Scientist: A loop tyrosine stands out beside the largely hydrophobic strands of this site on the GYD domain-containing protein from a Chloroflexota bacterium.

The target sequence is: MPKYVVLVNFTDQGIREQQDTSGRAARTKEREARMKELGVTQEAIYLTMGPYDRVVVWDAPSDEAMATFSLWLGRQGGIRTLTMPAFTGAEAASIQA

The starting design, an 80-residue minibinder, is: SFSVEEIYRLFRSMVESPIPQFPIVIDAPRGVTVILVRNGDRYLLIGAAEGSPVASVVEISEDLTLEELRDFIDYVARNR

Structure prediction before any mutation:
Amino acid sequence: MPKYVVLVNFTDQGIREQQDTSGRAARTKEREARMKELGVTQEAIYLTMGPYDRVVVWDAPSDEAMATFSLWLGRQGGIRTLTMPAFTGAEAASIQA
Amino acid sequence: SFSVEEIYRLFRSMVESPIPQFPIVIDAPRGVTVILVRNGDRYLLIGAAEGSPVASVVEISEDLTLEELRDFIDYVARNR
């Protein structure tokens, strides 16, 4: 399944939302439902310091599914993303052989 | 998983490639996941230990050395 690395920054709205425990739970449930609809699964999510707030690795069945999910994420208003189709180490090594 | 030396060689080959393939998600030693990202004319070296919700992010240049990569992975593995 295609893999995507997503660099995430919170908007001002997103930062405020992180401290709202019940609102955060509801938004997580909505996101998980949308992921299920699109066949997107979260392989990993990391908190980061520096130029980005999170790094996320998602698996999606296609660029279209991932793009649809990314637009949905953006419309919620809490984050901005940079989404990149990614390679595994094995795939990258094979291409360079 | 990839050895540190193999990750370094892969990074070198991508930096030198006319068609570099980034980002790359790599299983590194000691349960560390390494993600290599190109950021304009600079690169990001991202590392997270298995089970950790936190990753370390360092901006690096194409002149990254094997020892710097090894030290980074060792740091990530120790600071779970």

Colleague: Every structure and effect on binding here comes from computation, not experiment. Each step alters the best design so far, called the reference.

Scientist: What does Leu10 to Thr do in the binder's first helix?

Colleague: It is predicted to weaken binding. Leucine rests against the target's Gly89, Ala92 and Ala93, whereas threonine only grazes Ala92. A shorter, more polar side chain probably covers these small helix residues poorly.

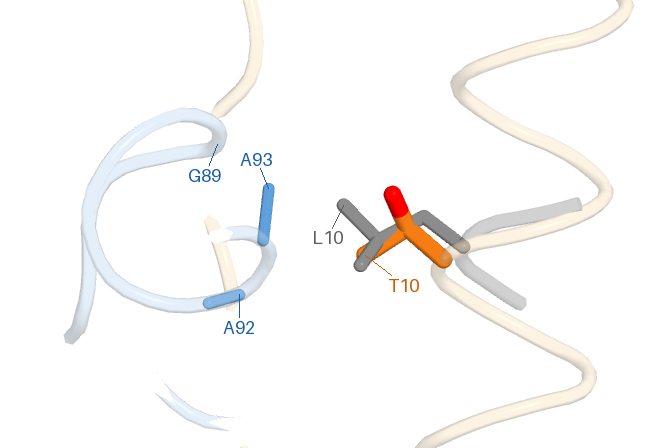
Leu10 to Thr, with the old side chain gray, the new one orange, and the target's Gly89, Ala92 and Ala93 blue. In every panel, a dashed line is a polar contact in that particular model; the discussion ignores those that don't recur across predictions.

Scientist: And Leu44 to Gln, in the binder's third strand?

Colleague: That scores below the reference. Leucine lies against the target's Tyr52, while glutamine hardly engages it or neighboring Pro51. The ring seems to prefer a hydrocarbon partner to an amide.

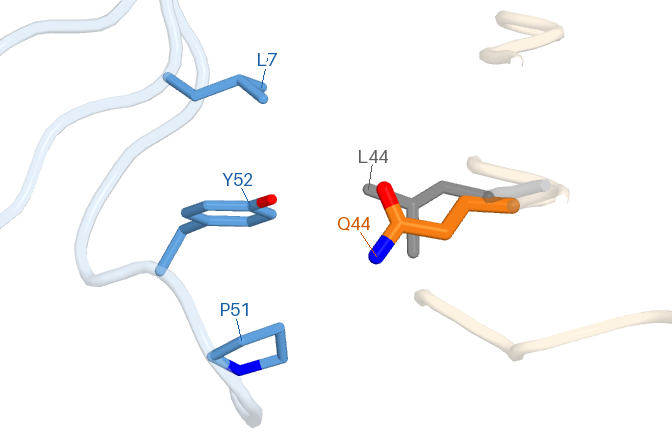
Leu44 to Gln, with the target's Leu7, Pro51 and Tyr52.

Scientist: What about Pro23 to His, in the binder's first strand?

Colleague: It is predicted to destabilize the complex greatly. Proline nestles among the target's Val5, Met84 and Ala86, and its backbone hydrogen-bonds to that of Phe87. The histidine variant cannot be placed reliably, perhaps because its ring is too bulky.

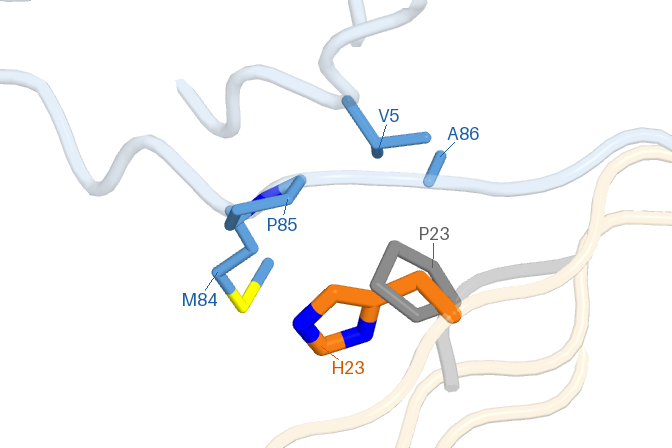
Pro23 to His, with the target's Val5, Met84, Pro85 and Ala86.

Scientist: How does Ile35 to Leu fare, in the binder's second strand?

Colleague: It comes out far behind in the prediction. Isoleucine contacts the target's Val5, and with leucine the binding arrangement becomes uncertain. The two are equal in size, so branching may matter.

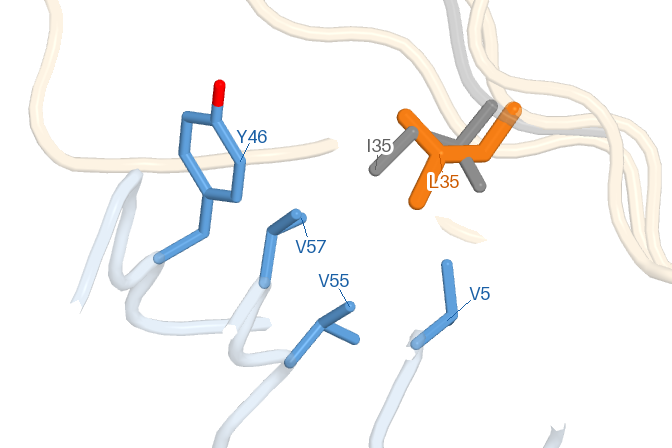
Ile35 to Leu, with the target's Val5, Tyr46, Val55 and Val57.

Scientist: And Ala55 to Lys, in a binder loop?

Colleague: This is expected to be a much weaker binder. Alanine sits against the target's Tyr46 and shares a backbone hydrogen bond with Leu47. Lysine yields no dependable structure, but such closely paired backbones plausibly leave little room for a long, charged side chain.

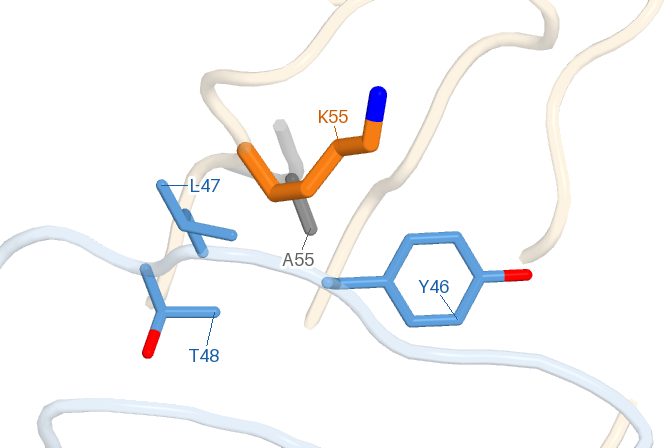
Ala55 to Lys, with the target's Tyr46, Leu47 and Thr48.

Scientist: What happens with Phe2 to Tyr, near the binder's amino terminus?

Colleague: It is predicted to weaken binding. Phenylalanine covers the target's Gly89 and Ala90. Tyrosine hydrogen-bonds to their backbones but packs only against Gly89. Those bonds may not repay the cost of taking its hydroxyl out of water.

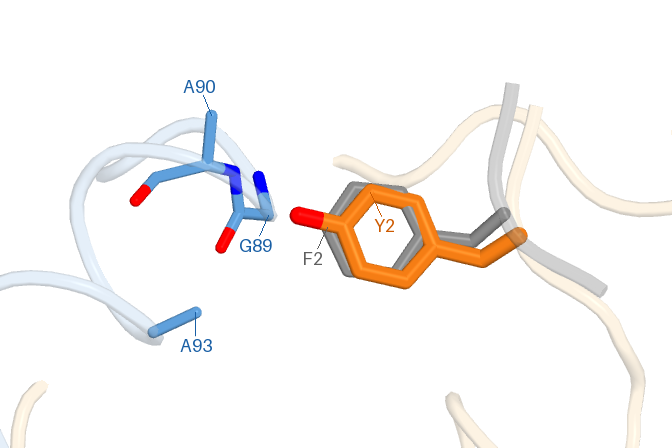
Phe2 to Tyr, with the target's Gly89, Ala90 and Ala93.

Scientist: And Ile24 to Tyr, in the binder's first strand?

Colleague: That substitution scores below the reference. Isoleucine touches the target's Ala92; tyrosine also reaches Phe87 and hydrogen-bonds to Gln96. Other contacts appear nearby, but binder Met14 loses the target's Ala92 and Gln96, and binder Gln21 loses Phe87. The larger ring may gain its contacts at its neighbors' expense.

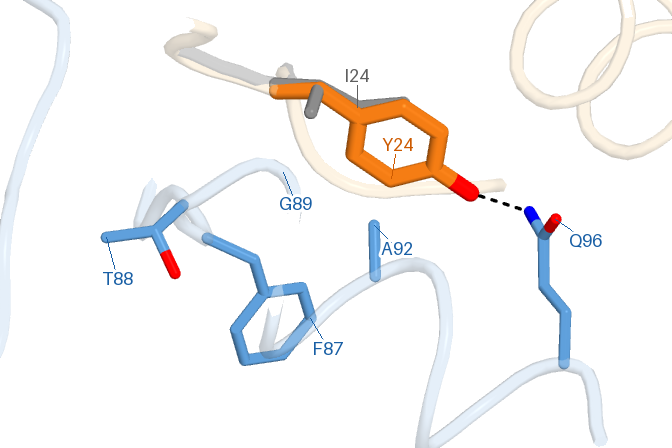
Ile24 to Tyr, with the target's Phe87, Ala92 and Gln96.

Scientist: What of Gln21 to Val, on the same strand?

Colleague: It comes out behind in the prediction. Glutamine lies along the target's Phe87 and Ile95, while valine, probably too short, makes no lasting contact. The binder's Leu10 and Met14 also lose contacts, which gains at its Ser13 and Phe22 apparently do not offset.

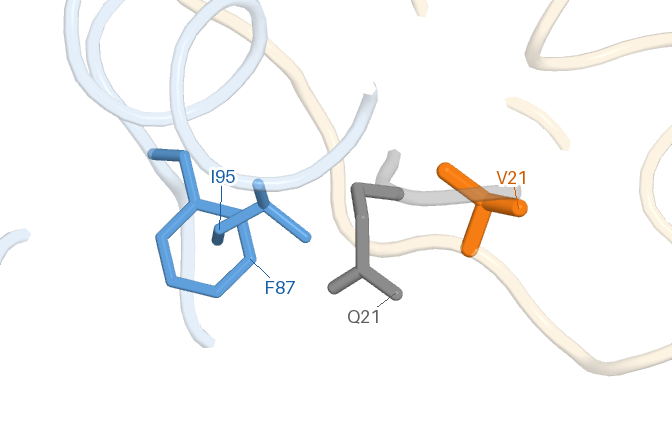
Gln21 to Val, with the target's Phe87 and Ile95.

Scientist: How about the binder's Ile35 to Val?

Colleague: It is predicted to destabilize the complex, though less than leucine there. The modelled arrangement is again unreliable. Valine keeps isoleucine's branching but is shorter, suggesting that both shape and reach matter against the target's Val5. The starting design remains the reference.

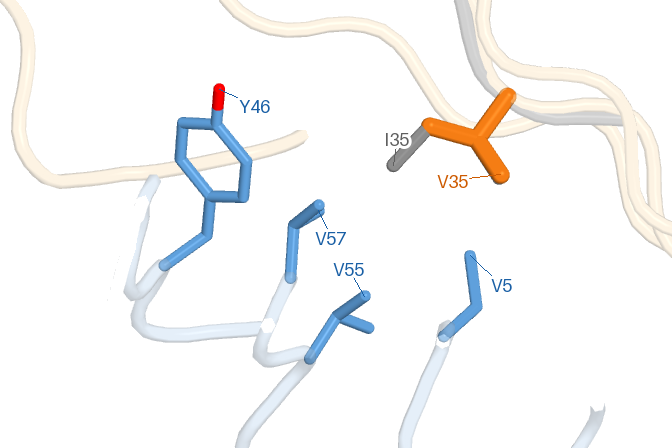
Ile35 to Val, with the target's Val5, Tyr46, Val55 and Val57.

Scientist: And Val57 to Leu, in the binder's fourth strand?

Colleague: It is predicted to strengthen binding greatly, and becomes the reference. Valine meets only the target's Thr48, whereas leucine extends to Pro51 and Tyr52 as well. The added length likely brings nonpolar surface against both rings.

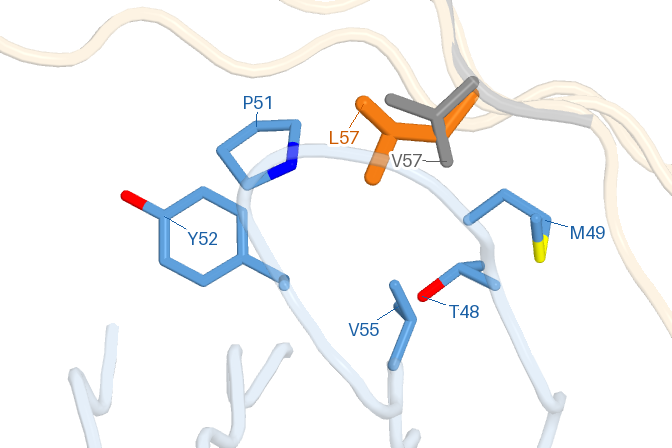
Binder Val57 to Leu, with the target's Thr48, Pro51 and Tyr52.

Scientist: What does Leu57 to Asn do at that position?

Colleague: It scores far below the reference, so leucine stays. Leucine's fit against the target's Thr48, Pro51 and Tyr52 gives way to an uncertain placement. Asparagine is similarly shaped, which points to polarity as the likely problem.

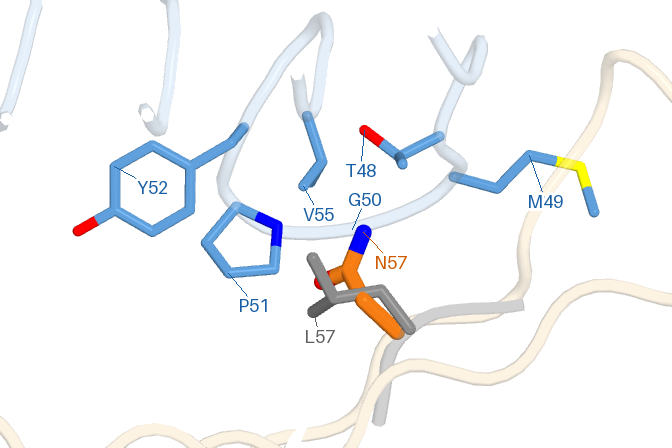
Leu57 to Asn, with the target's Thr48, Pro51 and Tyr52.

Scientist: And Ser13 to Gly, in the binder's first helix?

Colleague: That comes out ahead in the prediction and is carried forward. Either residue only brushes the target's Gln96, so direct contacts don't explain it. Binder Leu10 gains a backbone hydrogen bond to Gln96 and contact with Gly89, and binder Phe22 meets the target's Pro85, although binder Leu57 loses Tyr52. Removing the side chain may let the helix settle differently.

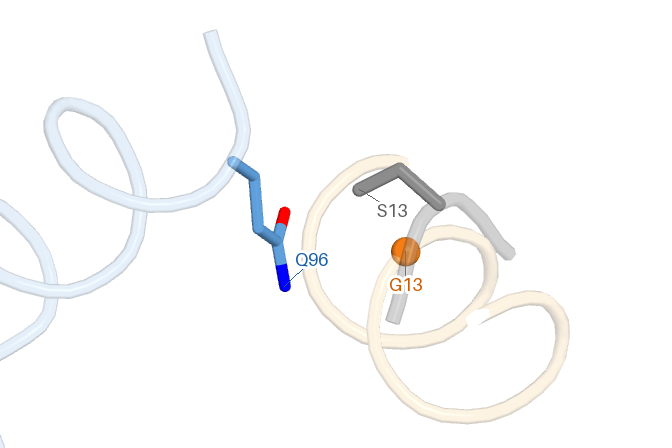
Ser13 to Gly, with the target's Gln96.

Scientist: What about the binder's Pro23 to Ala?

Colleague: This is expected to be a much stronger binder, and it becomes the reference. Alanine keeps proline's contacts with the target's Val5, Met84, Ala86 and Phe87, and adds a backbone hydrogen bond to Pro85. Unlike proline, it has a backbone NH to donate, which probably extends the strand pairing without histidine's bulk. Elsewhere, binder Leu44 gains the target's Leu7, and binder Leu57 regains Tyr52.

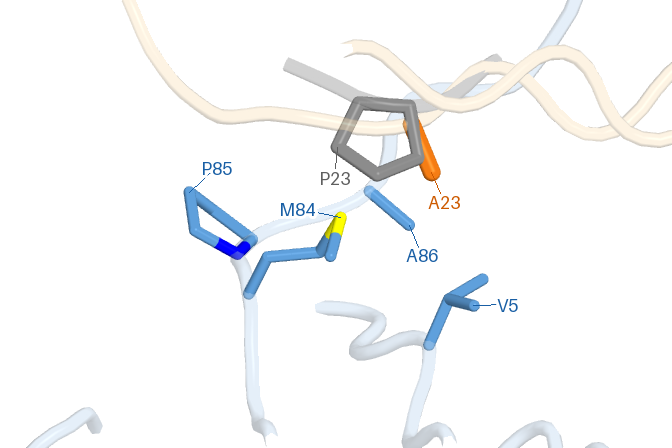
Pro23 to Ala, with the target's Val5, Met84, Pro85 and Ala86.

Scientist: How does the binder's Leu57 to Met compare?

Colleague: It scores about level with the reference, and leucine is kept. Both touch the target's Thr48, Pro51 and Tyr52, so either nonpolar chain seems long enough.

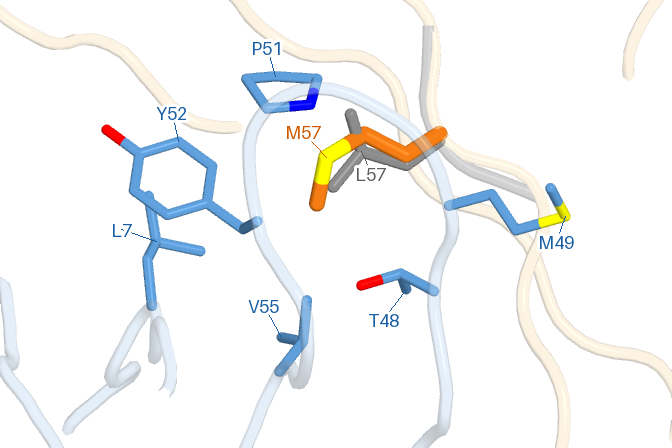
Leu57 to Met, with the target's Thr48, Pro51 and Tyr52.

Scientist: And Asn39 to Arg, in the binder's second strand?

Colleague: Predicted binding is essentially unchanged, so asparagine stays. It scarcely reaches the target's Leu82, while arginine leans on that residue and hydrogen-bonds to Tyr52. The cost of ordering a flexible side chain may cancel the gain.

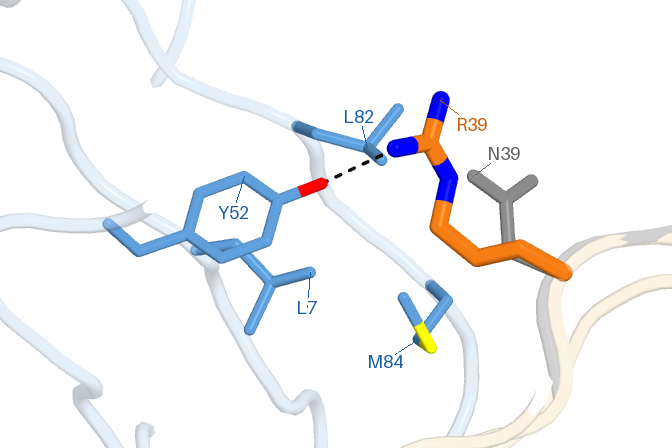
Asn39 to Arg, with the target's Leu7, Tyr52, Leu82 and Met84.

Scientist: What does Ile26 to Val do in the binder's first strand?

Colleague: It comes out about even in the prediction and is not adopted. Isoleucine skims the target's Gly89 and valine sits more snugly against it, apparently to little effect.

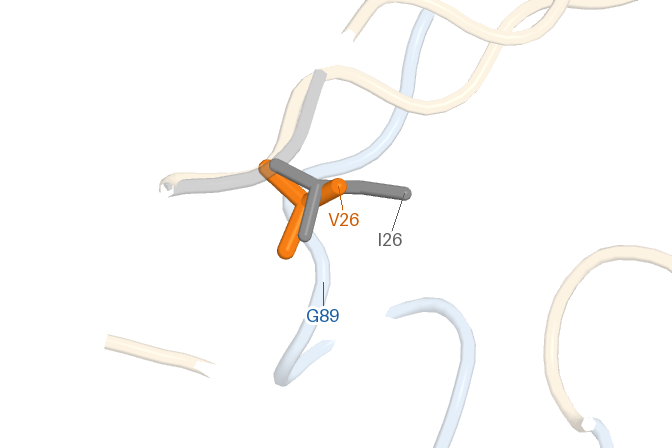
Ile26 to Val, with the target's Gly89.

Scientist: Which design is best overall?

Colleague: The one combining Val57 to Leu, Ser13 to Gly and Pro23 to Ala. It scores far above the start, and its interface is predicted with confidence.

Its sequence is: SFSVEEIYRLFRGMVESPIPQFAIVIDAPRGVTVILVRNGDRYLLIGAAEGSPVASLVEISEDLTLEELRDFIDYVARNR

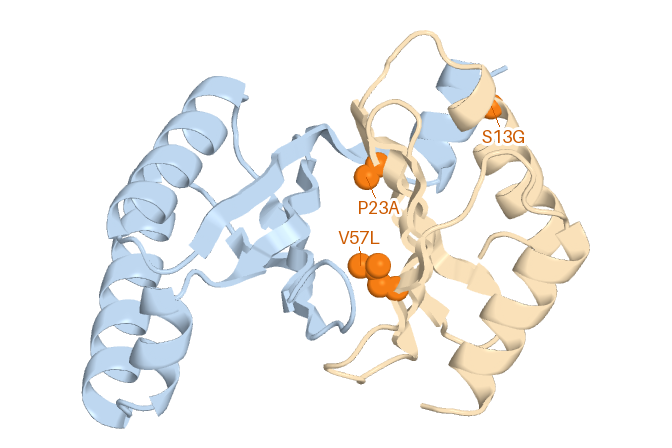
The whole final complex, with the target pale blue, the binder pale orange and side chains that differ from the start as orange spheres.

Scientist: So what does this target want from a binder?

Colleague: The predictions favor backbone pairing supported by closely fitted nonpolar side chains. Binder Ala23 and Val25 pair with the target's Pro85, Phe87 and Gly89, while binder Pro53 and Ala55 pair with its Leu47. On the binder, position 23 does best small and with a free backbone NH, and position 55 prefers alanine to lysine. Leucine or methionine at 57 and leucine at 44 suit the target's Tyr52 loop, and isoleucine at 35 suits its Val5. Along the target's helix, the favored binder residues are Phe2, Leu10, Gly13 and Ile24, with glutamine preferred to valine at 21.

The predictions argue against bulk where the backbones meet, polar replacements at binder positions 10, 44 and 57, and even conservative substitutions at 35. Added side-chain hydrogen bonds, at binder positions 2, 24 and 39, bring no predicted gain.